# Changing a minibinder against a CDGSH zinc finger protein

The target was the iron-binding zinc finger CDGSH type domain-containing protein from *Patiria miniata*.

Target sequence: MAVSDQAKERLCPAVSQYGPANVRDLEPGKKMKWCTCGLSKTQPWCDGAHKGTGFKSLKWIVPEKPQSVYSICMCKHTQNPPFCDATHTNLPAAVEQTQTSCPGRSDHHMRACPKLCTKCGWVPDF

Starting binder sequence: SRRIRRKLRWYEYQLKVVKDLYRIVKEEYKKNPSQVKTQLMLVKRNMKSFLRSYRRFLRYIESL

The predicted pose of the binder on its target:
């Protein structure tokens, strides 16, 4: 049982940017859907690109007394979603290593990952 | 060399990120002073990570 639960927790997103989106003047109570997969064309928010990947957007309700600016994660690896926590500062070497040693690398070649490889976050470049 | 150029571009980008985050601290202080701590901690984390990486890079350069 523990092994299957750990496997579910290990979907690897694409990094859309190595630094937050600084979003201003959000309306109190508004429902925002944070992109978790990194593929959205309307970052940092969901546009449906996650469909078919196993990722689901993250719902966040803007507080009734909101901050003027929210620093929203764009690297998709934050430990405090949807907010930036500086994880992006340590990511580039780890991302390179993970993609270089990806056990699903043959799937990249076979086009089995049409949107991204969820094992390493690789996005097709063909 | 290519490794040095790549690191310089990375530092340039990360400095821009930190500067933008600090500008936000000043803005939040004016509008919502009670919430500035969160943004200051984010600036602090970014600066610490930048400096750690920069110090490692400087030692690499010194070893050439």
């Amino acid at each position: 049982m523990a092994v299957s639960d750990q496997a579910k927790e290990r979907l690897c997103p694409a990094v859309s940017q190595y630094g937050p989106a600084n979003v201003r003047d959000l309306e109190p109570g508004k429902k925002m859907k944070w992109c978790t997969c990194g593929l959205s064309k309307t970052q940092p928010w969901c546009d449906g690109a996650h469909k078919g990947t196993g990722f689901k957007s993250l719902k966040w309700i803007v507080p009734e007394k909101p901050q003027s600016v929210y620093s929203i994660c764009m690297c998709k690896h934050t430990q405090n979603p949807p907010f930036c926590d500086a994880t992006h500062t340590n990511l580039p070497a780890a991302v390179e290593q993970t993609q270089t040693s990806c056990p699903g690398r043959s799937d990249h070649h076979m086009r089995a990952c049409p949107k991204l490889c969820t094992k390493c976050g690789w996005v097709p470049d063909f | 060399s290519r490794r040095i150029r790549r690191k310089l571009r990375w530092y340039e980008y990360q400095l821009k990120v930190v500067k933008d985050l600090y500008r936000i601290v000043k803005e939040e202080y004016k509008k919502n002073p009670s919430q500035v701590k969160t943004q200051l901690m984010l600036v602090k984390r970014n600066m610490k990570s930048f400096l750690r990486s920069y110090r490692r890079f400087l030692r690499y350069i010194e070893s050439l």

All structures and binding outcomes described here were computed, and none was measured.

## 1. Glu12Arg + Leu42Ile

In the starting binder, Glu12 on helix 1 had no stable target contact, while Leu42 on helix 2 lay against target Cys84 and Asp85. The Glu12Arg + Leu42Ile mutant's predicted affinity for the target increased.

Arg12 also found no lasting partner, and Ile42 only grazed target Ser71 and Cys84. Elsewhere, binder Leu21 met target Pro20, binder Thr38 met target Gln67, and binder Glu28 formed a salt bridge with target Arg24. These indirect gains may explain the result, though neither change could be credited alone. This mutant became the baseline.

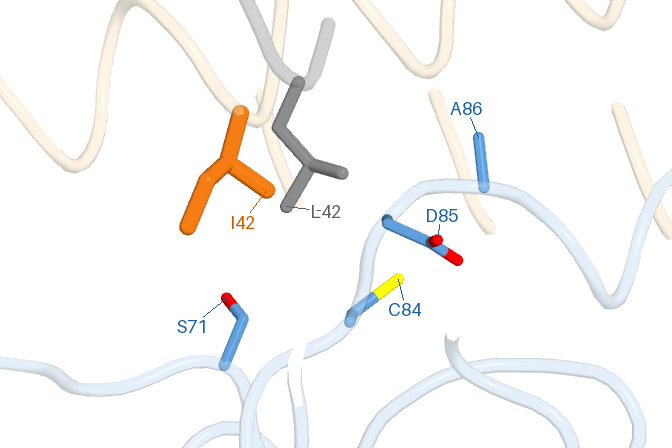
Leu42Ile beside target Ser71, Cys84, Asp85 and Ala86, with the old side chain gray, the new one orange and target residues blue. Dashes in these pictures mark polar contacts in a single prediction; the text follows the consensus of the predictions, so the two can differ.

## 2. Tyr13Lys + Gln39Met

Tyr13 on helix 1 rested on target Tyr18, and Gln39 on helix 2 touched target Val69 and hydrogen-bonded to Ser71. Put simply, Tyr13Lys + Gln39Met was predicted to make the binder stick less tightly.

Lys13 lost the contact, and Met39 merely brushed target Gln67, Ser68 and Val69. Losing the aromatic packing, the hydrogen bond or both probably outweighed gains elsewhere. The baseline stayed.

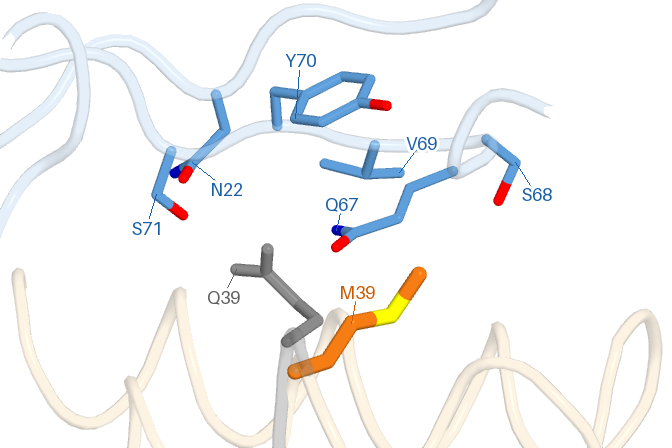
Gln39Met beside target Gln67, Ser68, Val69 and Ser71.

## 3. Ser34Gly + Gln35Pro + Thr38Glu

Early in helix 2, Ser34 had no stable contact, Gln35 skimmed target Pro66 and Gln67, and Thr38 leaned on that same Gln67. With Ser34Gly + Gln35Pro + Thr38Glu, predicted binding improved.

Gly34 and Pro35 had no lasting partners, and Glu38 just reached target Asn80. The binder shifted, however: its Leu21 moved from target Pro20 onto Cys84 and Ala86, and its Tyr13 eased away from target Tyr18. Glycine and proline may have reshaped the start of the helix and favored this seating. All three changes entered the baseline.

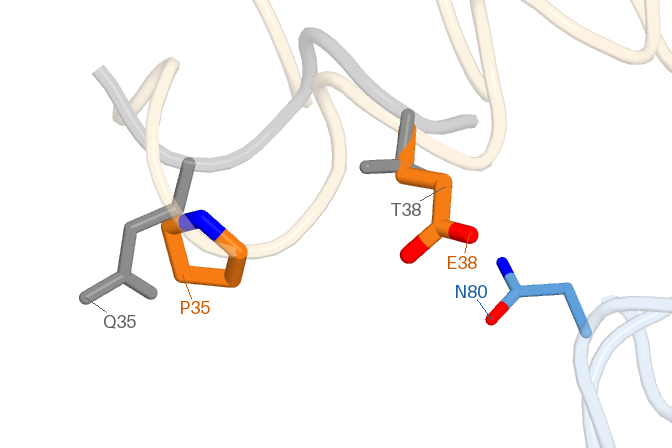
Thr38Glu and Gln35Pro with target Asn80, the old binder overlaid on the new pose.

## 4. Val36Asp

Val36 on helix 2 made only glancing contact with target Gln67. The Val36Asp mutant's computed affinity decreased.

Asp36 touched that glutamine just as lightly. Elsewhere, binder Trp10 lost target Tyr18 while other contacts formed, leaving no clear explanation. Aspartate's low helix propensity or its charge may have mattered. The change was dropped.

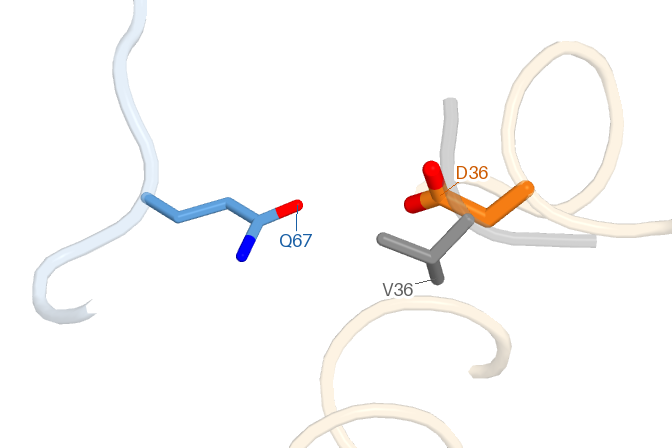
Val36Asp near target Gln67.

## 5. Tyr13Arg

Binder Tyr13 now only grazed target Tyr18. Put simply, Tyr13Arg left the binder sticking about as tightly as before in the prediction.

Arg13 had no stable partner, so this position apparently contributed little in the shifted pose. Binder Trp10 again lost target Tyr18, suggesting that this loss alone did not explain the previous mutant. The baseline kept Tyr13.

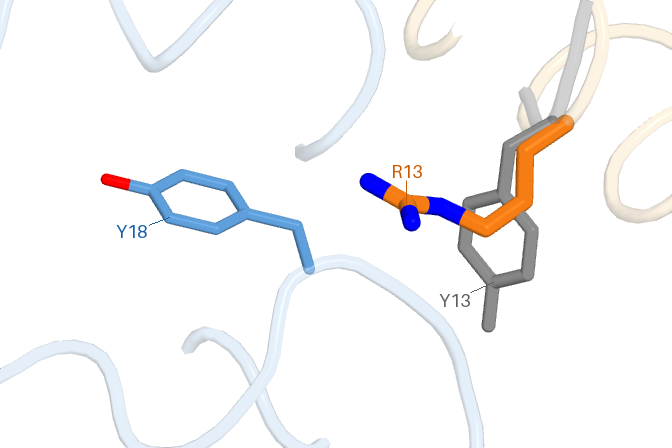
Tyr13Arg near target Tyr18.

## 6. Trp10Leu + Gln39Tyr + Asn46Asp

Trp10 on helix 1 spanned target Tyr18, Thr89 and Pro92. On helix 2, Gln39 now lay against target Phe83 and hydrogen-bonded to the Cys84 backbone, while Asn46 touched target Ala86 and bonded to the Asp85 backbone. With Trp10Leu + Gln39Tyr + Asn46Asp, modelled binding weakened greatly.

Leu10 reached only target Pro92, Tyr39 kept the backbone bond, and Asp46 bonded to target Thr89 instead. The binder shifted, pulling its Leu21 off target Cys84 and Ala86. Reduced packing at position 10 and a negative charge near target Asp85 were both plausible causes. None of the changes was kept.

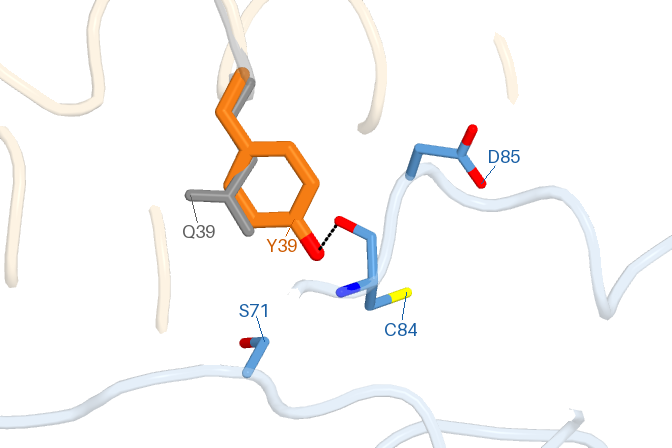
Gln39Tyr with target Ser71, Cys84 and Asp85, the old binder overlaid on the new pose.

## 7. Val18Tyr

Val18 on helix 1 sat against target Thr89. The Val18Tyr mutant's predicted affinity decreased.

Tyr18 held no stable target contact. The ring probably could not fit where the compact valine had, so the baseline retained Val18.

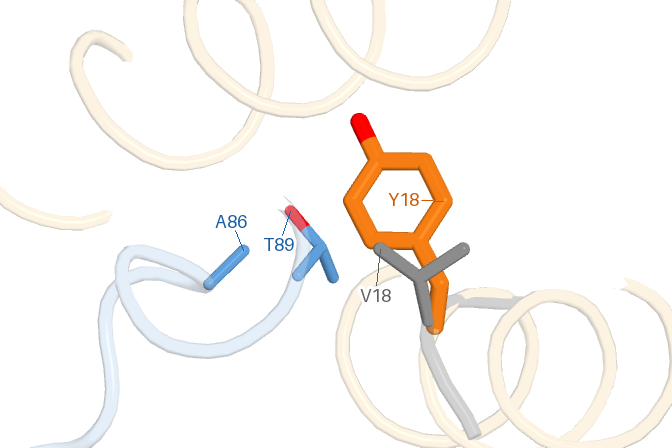
Val18Tyr near target Ala86 and Thr89.

## 8. Ile24Gln

Ile24 on helix 1 made hydrophobic contact with target Val69. Put simply, Ile24Gln was predicted to leave the binder sticking much as before.

Gln24 preserved that contact and added a hydrogen bond to target Ser71. The bond may only have repaid the cost of taking a polar amide out of water. The baseline was unchanged.

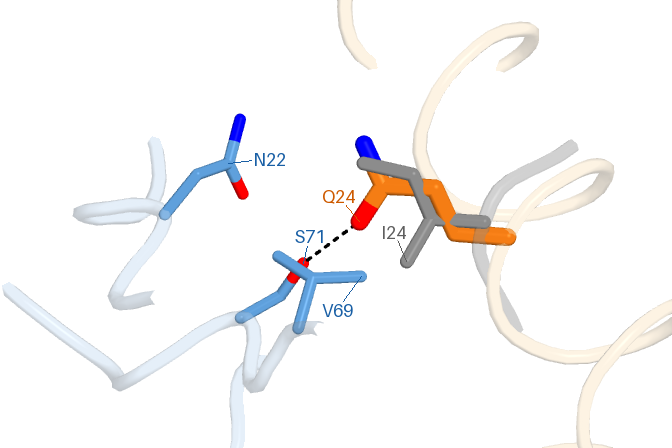
Ile24Gln beside target Asn22, Val69 and Ser71.

## 9. Gln39Ala

Binder Gln39 engaged target Phe83 and the Cys84 backbone. With Gln39Ala, computed binding weakened.

Ala39 lost both interactions and only brushed target Asn80. A methyl group offers neither reach nor hydrogen bonding, so this single change suggested that the glutamine's contacts were useful. Gln39 stayed.

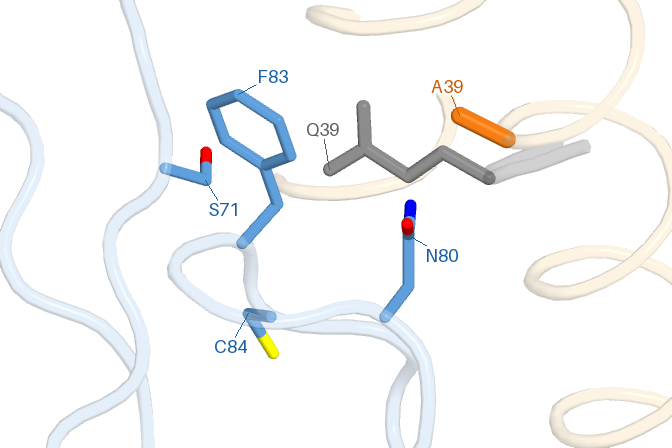
Gln39Ala with target Ser71, Asn80, Phe83 and Cys84.

## 10. Val18Met + Gln39Tyr

Binder Val18 touched target Thr89, and binder Gln39 held target Phe83 and Cys84. The Val18Met + Gln39Tyr mutant's modelled affinity decreased.

Met18 reached target Ala86 as well as Thr89. Tyr39 kept the backbone bond and lay against target Asn80, Phe83 and Asp85. These broader contacts did not explain the decline, although immobilizing a flexible methionine may have carried a cost. Both changes were dropped.

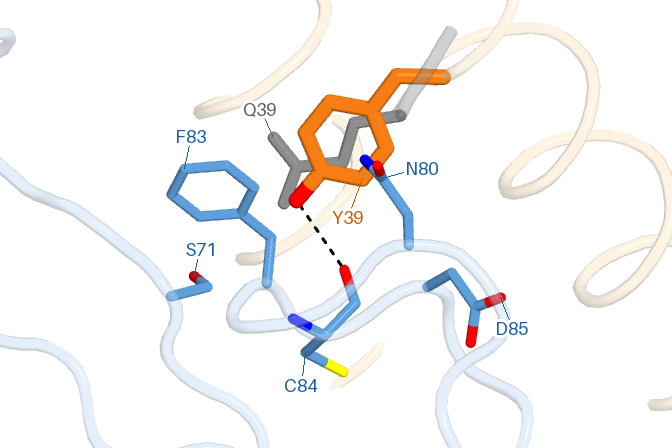
Gln39Tyr among target Asn80, Phe83, Cys84 and Asp85.

## 11. Gln14Leu + Gln39Ala

Gln14 on helix 1 hydrogen-bonded to target His88 and the Tyr18 backbone, while binder Gln39 met target Phe83 and Cys84. Put simply, Gln14Leu + Gln39Ala was predicted to loosen the binder's hold.

Leu14 nestled against target His88, Thr89 and Pro92 without those bonds, and Ala39 again skimmed target Asn80. Because Gln39Ala had been unfavorable alone, leucine's own effect remained uncertain, but its packing failed to rescue the mutant. The baseline stayed.

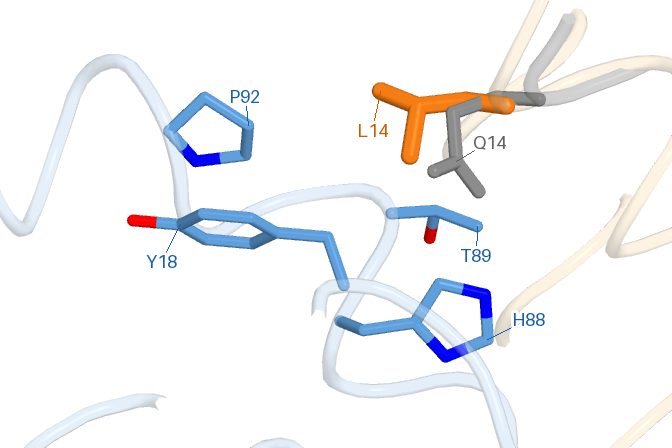
Gln14Leu among target Tyr18, His88, Thr89 and Pro92.

## 12. Leu21Phe + Val43Thr

Leu21 on helix 1 rested on target Cys84 and Ala86, and Val43 on helix 2 on target Asp85. With Leu21Phe + Val43Thr, predicted binding weakened sharply.

Phe21 spread over target Pro20, Ser71, Cys84 and Asp85 but left Ala86, while Thr43 made only faint contact with target residues 84 to 86. The bulky ring may have spoiled a close fit, or the polar threonine may have loosened the packing. Neither was kept.

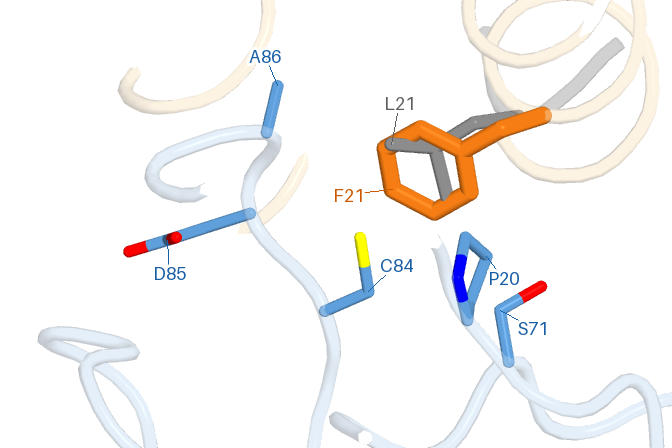
Leu21Phe among target Pro20, Ser71, Cys84, Asp85 and Ala86.

## 13. Leu21Lys + Gln39Lys + Asn46Met

Binder Leu21, Gln39 and Asn46 together gripped the target loop from Phe83 to Ala86. The Leu21Lys + Gln39Lys + Asn46Met mutant's computed affinity decreased greatly.

The mutant could not be placed reliably on the target, so its contacts were unknown. Charging a hydrophobic position while removing hydrogen-bonding amides probably disrupted the grip, but no single change could be blamed. The baseline stood.

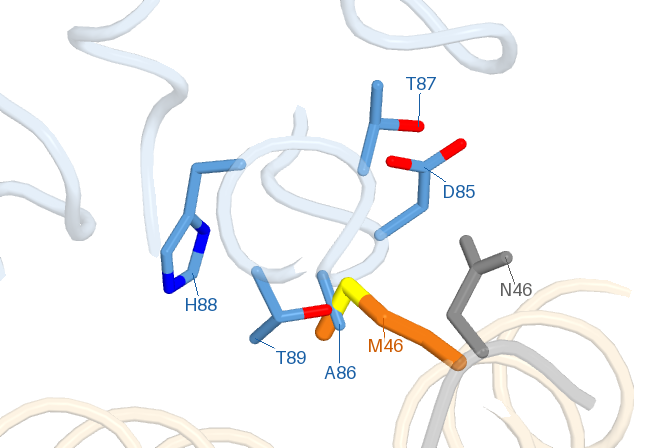
Asn46Met with target Asp85 through Thr89, the mutant overlaid on the earlier design's pose.

## 14. Glu38Lys + Gln39Tyr

Binder Glu38 lightly touched target Asn80, and binder Gln39 contacted target Phe83 and Cys84. Put simply, Glu38Lys + Gln39Tyr left the modelled binder sticking about as well as before.

Lys38 had no lasting partner, while Tyr39 preserved both the packing and the backbone bond. Tyrosine thus seemed an adequate substitute, which cast suspicion on its companion changes in mutants 6 and 10. Neither change was carried forward.

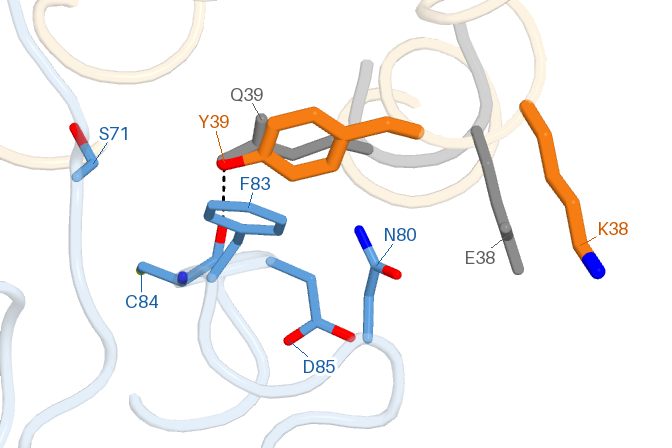
Gln39Tyr and Glu38Lys near target Asn80, Phe83, Cys84 and Asp85.

## 15. Ile42Leu

Ile42 on helix 2 lay against target Asp85. With Ile42Leu, a return to the starting residue, predicted binding improved.

Leu42 reached target Gln79 and Asn80 as well as Asp85, and binder Glu38 settled against target Asn80. Leucine branches farther from the backbone and favors helices, which probably suited this pose. The isoleucine of mutant 1 had been tested only alongside another change and before the binder shifted. This mutant became the baseline.

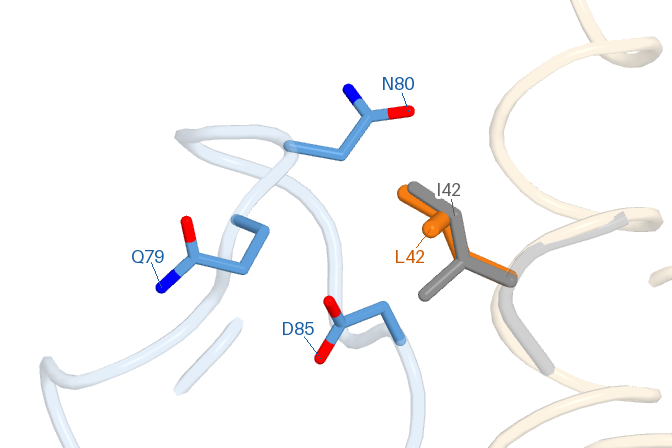
Ile42Leu beside target Gln79, Asn80 and Asp85.

## 16. Val17Asn + Asn32Met

Val17 on helix 1 grazed target Gly19, Pro20 and His88, and Asn32 in the binder's loop brushed target Lys65. The Val17Asn + Asn32Met mutant's predicted affinity was roughly maintained.

Asn17 hydrogen-bonded to target His88, and Met32 lay along target Lys65. The costs of desolvating an amide and ordering a methionine may have offset these gains. The baseline was retained.

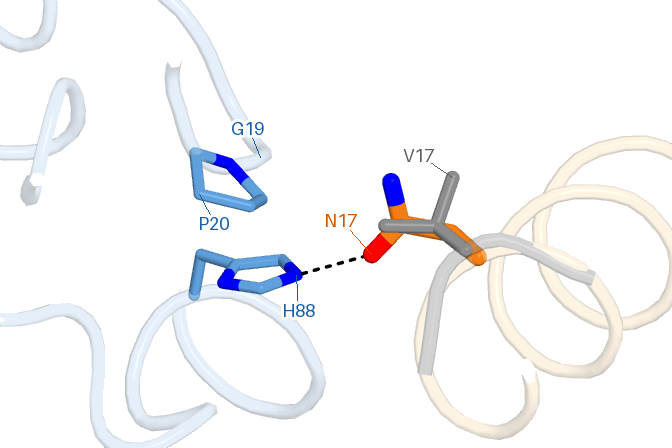
Val17Asn near target Gly19, Pro20 and His88.

## What the predictions favored

Mutant 15 was the best design, with a confidently modelled interface and far better predicted binding than the start. It carried Glu12Arg + Ser34Gly + Gln35Pro + Thr38Glu.

Final binder sequence: SRRIRRKLRWYRYQLKVVKDLYRIVKEEYKKNPGPVKEQLMLVKRNMKSFLRSYRRFLRYIESL

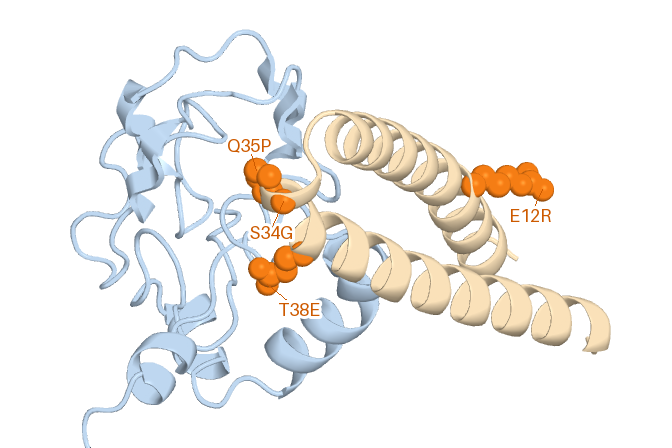
The final complex, with the target pale blue, the binder pale orange and side chains that differ from the start as orange spheres.

The predictions favored a close fit around the target loop from Gln79 to Ala86. The binder supplied aliphatic side chains at Leu21, Leu42 and Val43, with leucine preferred over isoleucine at 42 in the final pose. Its Gln39 and Asn46 hydrogen-bonded to the loop's backbone, and position 39 appeared to need both reach and a polar group.

On helix 1, the broad ring of Trp10 covered target Tyr18, Thr89 and Pro92, and the amide of Gln14 bonded to target His88 and the Tyr18 backbone. The binder's compact Val18 and aromatic Phe50 met target Thr89, while its Glu28 bonded to the backbone of target Ser68 and Val69. Of these binder residues, only Val18 was changed alone. Binder positions 13 and 24 tolerated polar replacements, and Gly34, Pro35 and Glu38 were favored as a group.

The predictions disfavored tyrosine at binder position 18, aspartate at 36 and alanine at 39. The largest losses came from combinations that replaced Leu21 or Asn46, and extra contacts alone were no guarantee of tighter predicted binding.